A tryptophan sits in one of our target's loops, offering a binder its broad aromatic face, with strands and charged loops nearby. The target is an extracellular protein from Secundilactobacillus, or possibly one domain of it.

Here is its sequence: MNKCVTGLLATSALLGTLTLMPTHVSAATWHNGTPVTLRGKYKGRPLGKERNYSRIYIRQDSAPFYNFWSPMYHGKRSLTGSAMLGIAMDASYKKIGTHTYEINGMDKMDDVNQTMRVYKRGSKIKYTWTHSFKHRAWEYKY

And here is our starting nanobody: DVQLQESGGGLVQAGGSLRLSCAASGSFSDALKMGWWRQAPGKEREFVARIRGFRLPVLADSVKGRFTISIDSAENTLALQMNRLKPEDTAVYYCFATLDVLYWGQGTQVTVSS

The predicted pose of the binder on its target:
Amino acid sequence: MNKCVTGLLATSALLGTLTLMPTHVSAATWHNGTPVTLRGKYKGRPLGKERNYSRIYIRQDSAPFYNFWSPMYHGKRSLTGSAMLGIAMDASYKKIGTHTYEINGMDKMDDVNQTMRVYKRGSKIKYTWTHSFKHRAWEYKY
Amino acid sequence: DVQLQESGGGLVQAGGSLRLSCAASGSFSDALKMGWWRQAPGKEREFVARIRGFRLPVLADSVKGRFTISIDSAENTLALQMNRLKPEDTAVYYCFATLDVLYWGQGTQVTVSS
Repeated sequence: MNKCVTGLLATSALLGTLTLMPTHVSAATWHNGTPVTLRGKYKGRPLGKERNYSRIYIRQDSAPFYNFWSPMYHGKRSLTGSAMLGIAMDASYKKIGTHTYEINGMDKMDDVNQTMRVYKRGSKIKYTWTHSFKHRAWEYKY
Repeated sequence: DVQLQESGGGLVQAGGSLRLSCAASGSFSDALKMGWWRQAPGKEREFVARIRGFRLPVLADSVKGRFTISIDSAENTLALQMNRLKPEDTAVYYCFATLDVLYWGQGTQVTVSS
């Protein structure tokens, strides 16, 4: 991954003509793995009548996530879950702000690389697959 | 809050077809993945299909070749086309979308008579 100053221009030169370089914080550099300060197990609080929450496990080279819910069934709740994975392997990261990181890696389930944006506040985080944390729940380290 | 609303359920004879739709209060482009689960009487909710953007969808083995999932981004709706329906497809069908947490619709009843 190139630094902001040279990345896209170098790619476009292989394809012929001038390309504008993105203007981002030029000090940001991709590192192998995940940020040590983020590593851990995180769990959201159950939301709504189906008691929906997520878990995310930030490890050295991955940050897989899982969704859980507990619908009512014959007067009892039954916990159900499904892997969504996200960053299943080959993680790399950069710090994009005092409390904000981007983690890129392979989503093996859908065979695609993607970037997760993470905001840290003490022992809790938010994460998103866009550039916005709107409608994202807090995840609490445990 | 993200809110999801299903439509298109009903009663159909075995071998028939139905098309379910799911509308979202926000854009489906904010969701990482979206799809359908179903819950038959006396059973737990089970996976039916999911799609991620315009990538290749994933369907449960029990519905492969019979069901198709798609997104209409112009109408901001998720659809499930159900063909060659069987009595065992009788269930409440739930639309879902996951951002970080998974959100559910209220469900729509599908009943397949023999």

We number residues straight along each chain, without an antibody numbering scheme. Every structure and binding effect you will meet is a prediction, and none is a measurement. Each mutant is built on the current lead, the best design so far, and compared with it.

## Position 32

We begin with L32Q. The binder's Leu32, in CDR1, packs against target Phe65 and that tryptophan, Trp129. The mutant scores far below the starting design, with no reliable binding pose. Glutamine is about leucine's size but polar, so these two rings probably want a hydrophobic partner.

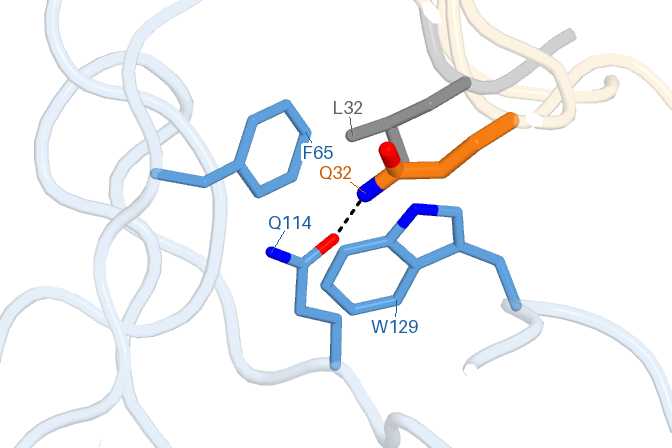
L32Q near target Phe65, Gln114 and Trp129, with the old side chain gray, the new one orange and target residues blue. Throughout, dashed lines are the polar contacts of just the one model drawn; the text follows the consensus of the predictions, so the two can differ.

## Two phenylalanines in CDR3

Now take D100F with L102F. The binder's Asp100 rests against target Tyr127 and Arg136 and hydrogen-bonds to Asn67 and Ala137. Its Leu102 lies on target Asn67 and Trp69, with a backbone hydrogen bond to Asn52. The calculation strongly disfavors the pair and finds no convincing complex. The rings may crowd the loop, though we cannot blame either alone.

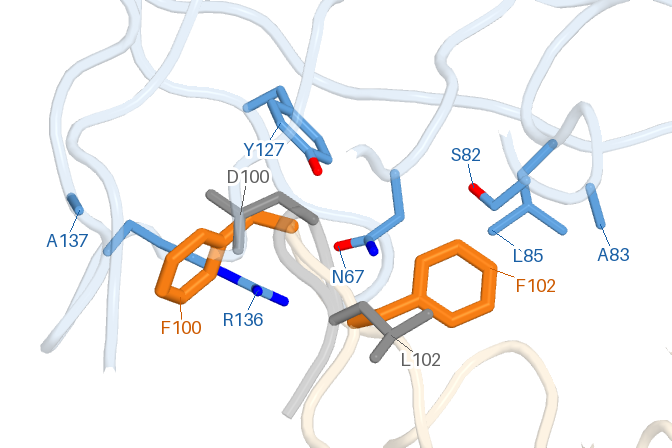
D100F and L102F, with target Asn67, Leu85, Tyr127 and Arg136.

## Positions 55 and 99

R55Y replaces a CDR2 arginine touching target Val112, while L99F replaces a CDR3 leucine that packs on target Arg136 and bonds through its backbone to Trp129. This mutant is less likely to bind, by the model. Tyr55 finds no lasting partner, and Phe99 keeps the packing but loses the bond. Those losses may outweigh a new contact between binder Thr98 and target Phe65.

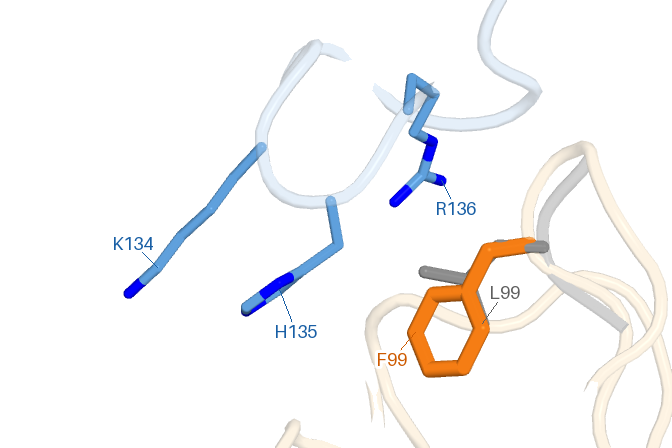
L99F beside target Lys134, His135 and Arg136.

## Across CDR2 and CDR3

Here we combine R52L, L99Q, D100E and Y103F. The binder's Arg52 forms salt bridges with target Asp107 and Asp110 and hydrogen-bonds to Gln114. Leu99 and Asp100 both touch target Arg136, and Tyr103 bonds to the backbone of target His135. The result scores far below the lead, and its pose is uncertain. Removing a positive charge beside two aspartates is one plausible cause among several.

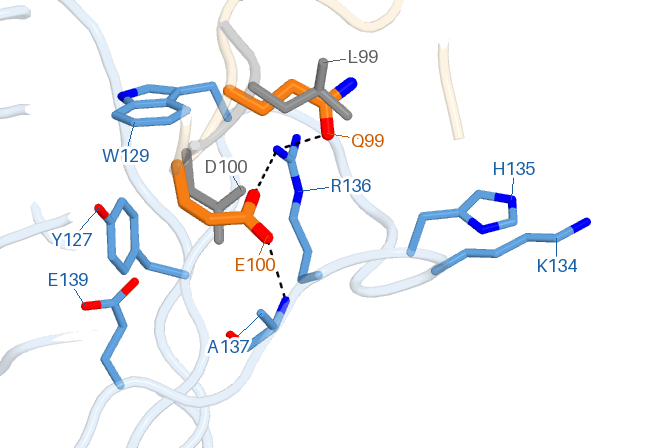
D100E and L99Q among target Tyr127, Trp129, Arg136 and Glu139.

## Along CDR3

Consider T98S, D100F, V101I and Y103R. The binder's Thr98 hydrogen-bonds to target Asn67, and its Val101 packs on Leu47, Asn52 and Tyr53; Asp100 and Tyr103 meet the target's Arg136 loop. The calculation disfavors this set. Phe100 spreads across target residues 127 to 129 and Arg136, but Ser98 and Arg103 only graze the surface, and Ile101 loses Leu47. Notice that binder Leu32 also leaves both its aromatic partners, so the new ring may gain its packing at a neighbor's expense.

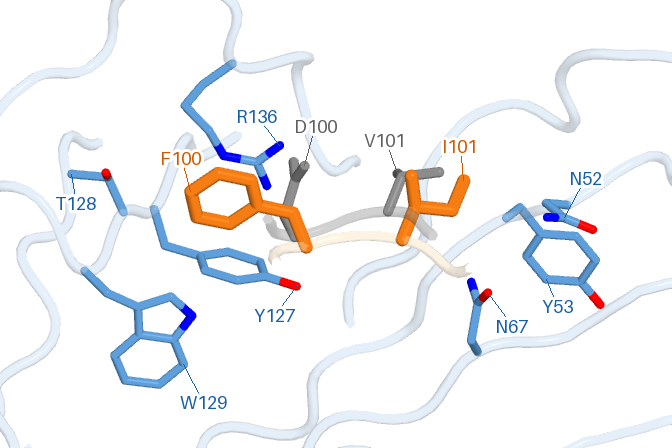
D100F and V101I, with target Asn52, Tyr53, Tyr127, Trp129 and Arg136.

## Two arginines in CDR2

R50P and R55D replace binder arginines that respectively pair with target Asp110 and touch Val112. By the model, binding becomes much less likely, and no dependable pose emerges. We have removed two positive charges and added a negative one near an acidic patch, and proline may also distort the binder's strand.

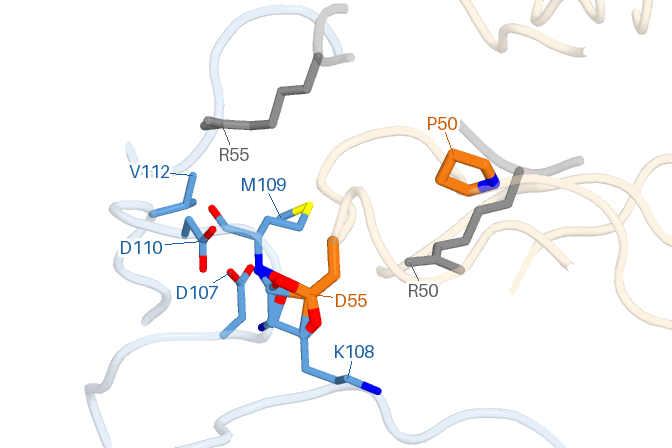
R50P and R55D opposite target Asp107, Asp110 and Val112.

## Position 102

L102M changes only the leucine lying on target Asn67 and Trp69. It scores above the starting design and becomes the current lead. Met102 keeps that packing and the backbone bond to target Asn52, while binder Gln106 gains a hydrogen bond to target Lys49. The local contacts hardly explain the gain; perhaps an unbranched, flexible chain fits more comfortably.

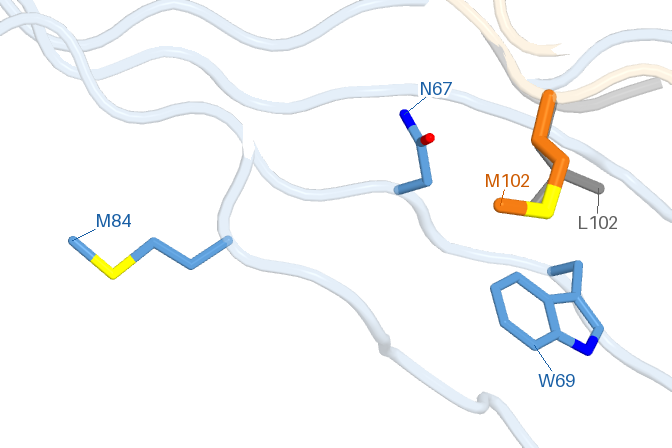
L102M with target Asn67, Trp69 and Met84.

## Two leucines

With L32M and L99R, we change the leucine on target Phe65 and Trp129 and the one on target Arg136. The mutant is heavily disfavored by the calculation. Met32 holds no stable contact, and Arg99, despite a backbone bond to Trp129, puts positive charge beside Arg136. Binder Asp100 gains a salt bridge to that arginine, but lost packing and repulsion plausibly outweigh it.

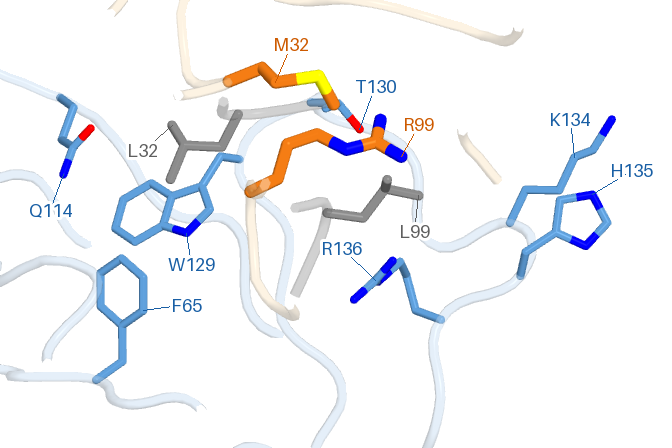
L99R and L32M, with target Phe65, Trp129 and Arg136.

## Across all three loops

Next come L32M, R52S, L99W and D100Q. The binder's Leu32 covers the aromatic pair, Arg52 bridges the target's two aspartates, and Leu99 and Asp100 touch target Arg136, with Asp100 close to the like-charged Glu139. This scores well below the lead. Yet Met32 now keeps both rings, Trp99 packs on target His135 and Arg136, and Gln100 hydrogen-bonds to Glu139. Ser52 only brushes Asp110, making the lost salt bridges our main suspect.

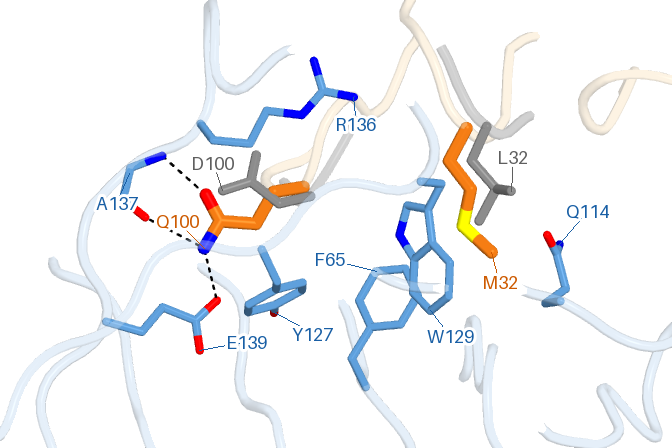
D100Q and L32M, with target Phe65, Trp129, Arg136 and Glu139.

## Positions 30, 32, 52 and 99

This mutant carries D30S, L32I, R52Q and L99R. In the lead, binder Asp30 hydrogen-bonds to target Thr130 and forms a salt bridge with Arg136; the other three contact the aromatic pair, the aspartates and Arg136, respectively. It is far less likely to bind, by the model, which cannot place it with confidence. Charge matching probably suffers at both the acidic patch and Arg136.

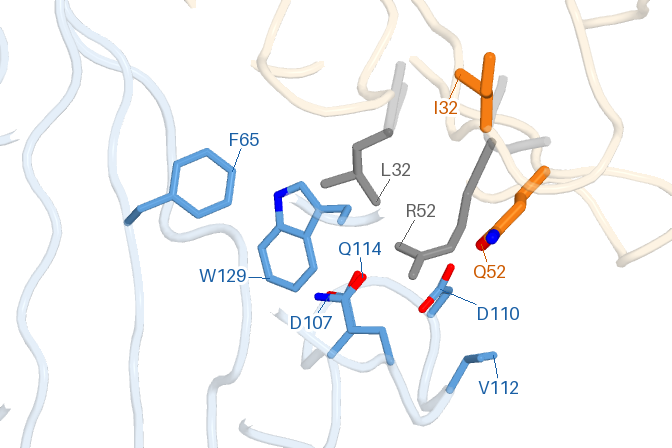
R52Q and L32I near target Phe65, Asp107, Asp110 and Trp129.

## CDR1 with CDR3

Now we make L32T, L99M, D100Y and M102E. The old residues pack against target Phe65 and Trp129, Arg136, Tyr127, and Trp69, in that order. The calculation strongly disfavors the combination and leaves the pose unresolved. Threonine and glutamate both bring polarity to aromatic surfaces, a likely cost that we cannot separate from the other mutations.

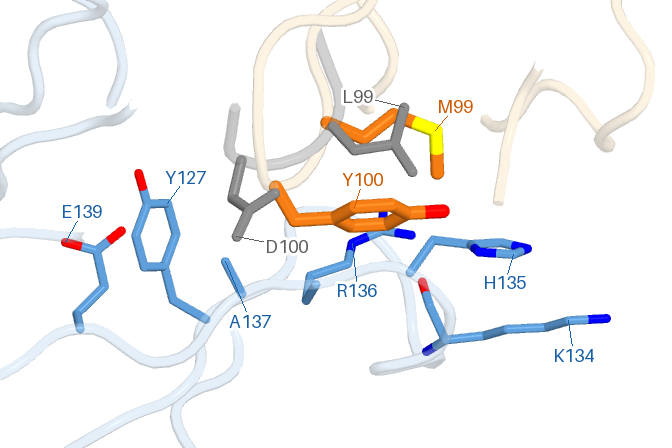
D100Y and L99M laid onto the earlier design's pose, beside target Tyr127, His135 and Arg136.

## Position 98

T98V swaps a hydroxyl for a methyl on a residue that now packs against target Phe65. The mutant scores below the lead. Val98 touches target Leu85 instead, while binder Leu32 loses Phe65 and binder Val101 loses Asn52 and Tyr53. Despite a couple of new contacts elsewhere, this small change seems to unsettle its neighbors in this background.

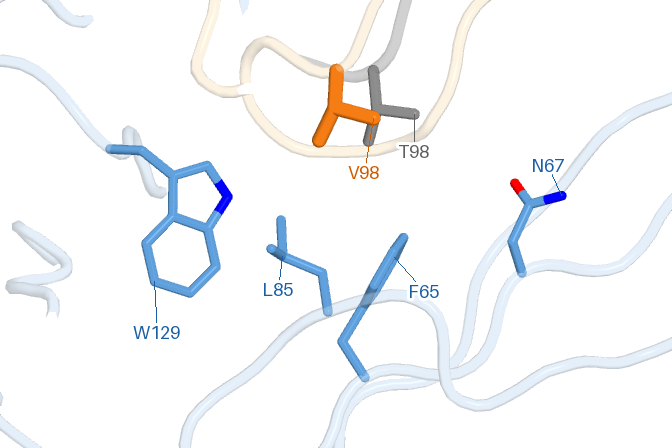
T98V among target Phe65, Asn67, Leu85 and Trp129.

## Positions 34, 53, 58 and 98

Here T98V comes with M34V, G53L and V58I. The binder's Thr98 touches target Phe65, Met34 and Gly53 have no consistent target contact, and Val58 grazes target Asp110. This set is favored by the calculation, and all four mutations enter the current lead.

Val98 now packs on target Phe65 and Met84, although binder Trp104 and Gln106 lose contacts with target Glu50 and Lys49. The other three mutations add no contacts. Since valine alone scores lower, they may reshape the binder so that it fits, but we cannot say which matters.

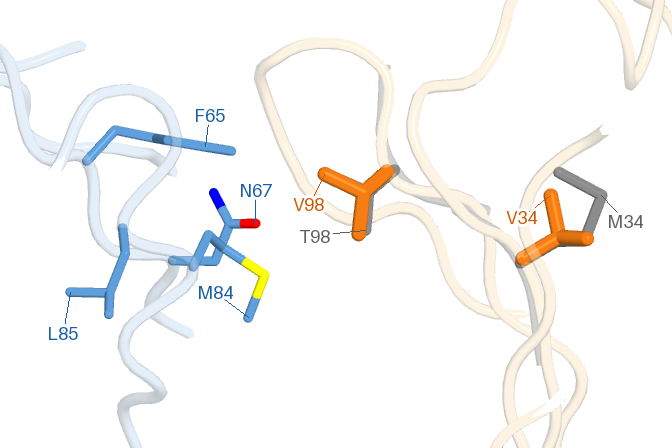
T98V and M34V, with target Phe65, Asn67, Met84 and Leu85.

## Position 100

D100S shortens the aspartate that touches target Tyr127 and Arg136, bonds to Asn67 and Ala137, and sits near Glu139. It scores about level with the lead, so Asp100 stays. Ser100 keeps only the Tyr127 packing. Relief from repulsion by Glu139 may offset the lost contacts.

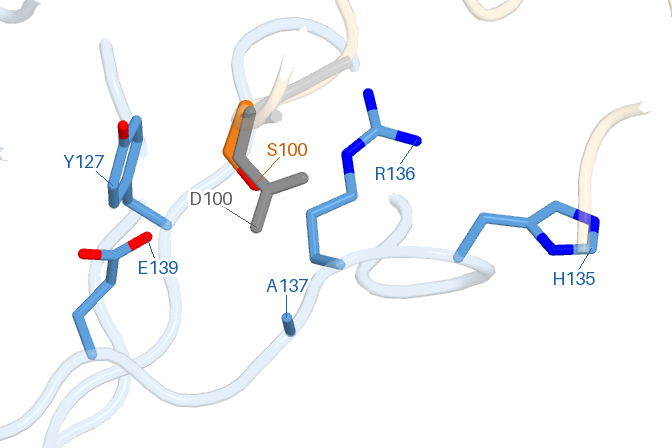
D100S beside target Tyr127, Arg136, Ala137 and Glu139.

## Positions 101 and 103

V101M and Y103N replace the valine on target Leu47, Asn52 and Tyr53, and the tyrosine bonded to the backbone of target His135. The model makes this mutant more likely to bind, and we carry both mutations forward. Met101 keeps Leu47 and Asn52, while Asn103 has no persistent contact. The gain may come from the framework, where binder Arg45 now packs on target Trp69, and Trp104 engages target Glu50 and Asn52.

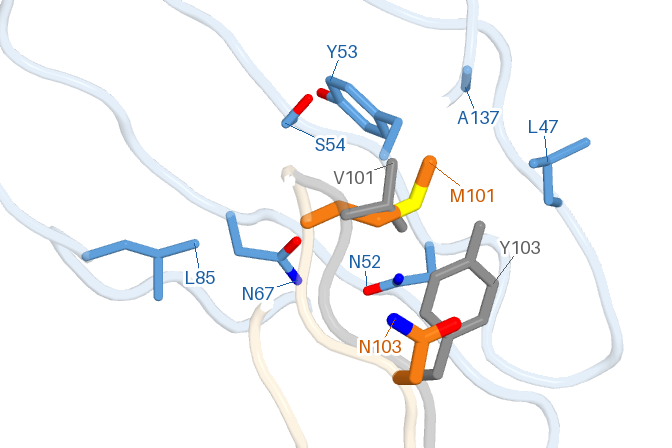
V101M and Y103N near target Leu47, Asn52 and Tyr53.

## Charges in CDR1 and CDR3

Take S29Y, D30F, K33E and D100E. The binder's Ser29 grazes target Thr130, Asp30 pairs with target Arg136, Lys33 pairs with target Asp110, and Asp100 lies against target Tyr127 and Arg136. The mutant scores far below the lead, without a trustworthy pose. Losing both salt bridges and placing glutamate near Asp110 is a likely explanation.

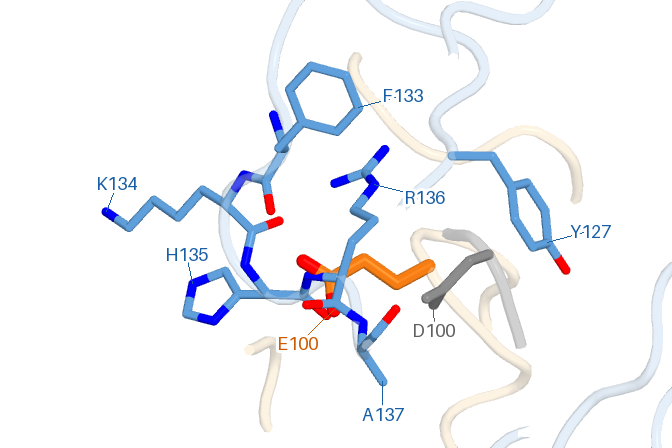
D100E laid onto the earlier design's pose, with target Tyr127, His135, Arg136 and Ala137.

## What this target asks for

Our best design carries M34V, G53L, V58I, T98V, V101M, L102M and Y103N. It scores far above the start, with a confidently predicted interface.

Its sequence is: DVQLQESGGGLVQAGGSLRLSCAASGSFSDALKVGWWRQAPGKEREFVARIRLFRLPILADSVKGRFTISIDSAENTLALQMNRLKPEDTAVYYCFAVLDMMNWGQGTQVTVSS

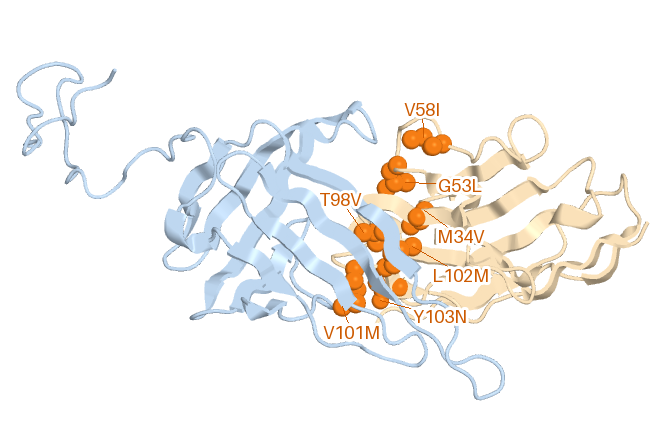
The final complex, with the target pale blue, the binder pale orange and side chains that differ from the start as orange spheres.

The predictions favor leucine at binder position 32, against target Phe65 and Trp129. They favor positive charge around target Asp110, supplied by binder Lys33, Arg50 and Arg52. Target Arg136 suits an acidic partner at position 30 and a nonpolar one at 99. Apart from Leu32, these preferences rest on combined mutations and modelled contacts.

In CDR3, the calculation prefers methionine at 102, which ends up against target Asn67 and Leu85. It favors Met101 together with Asn103, and Val98 only with its accompanying mutations. Position 100 accepts aspartate or serine. Framework residues contribute too, with binder Trp37, Arg45 and Trp104 covering target Trp69.

The predictions argue against a polar residue at 32, against stripping positive charge from CDR2, and against arginine beside target Arg136. They give no encouragement to aromatic rings at 99, 100 or 102, where added bulk appears only in lower-scoring mutants.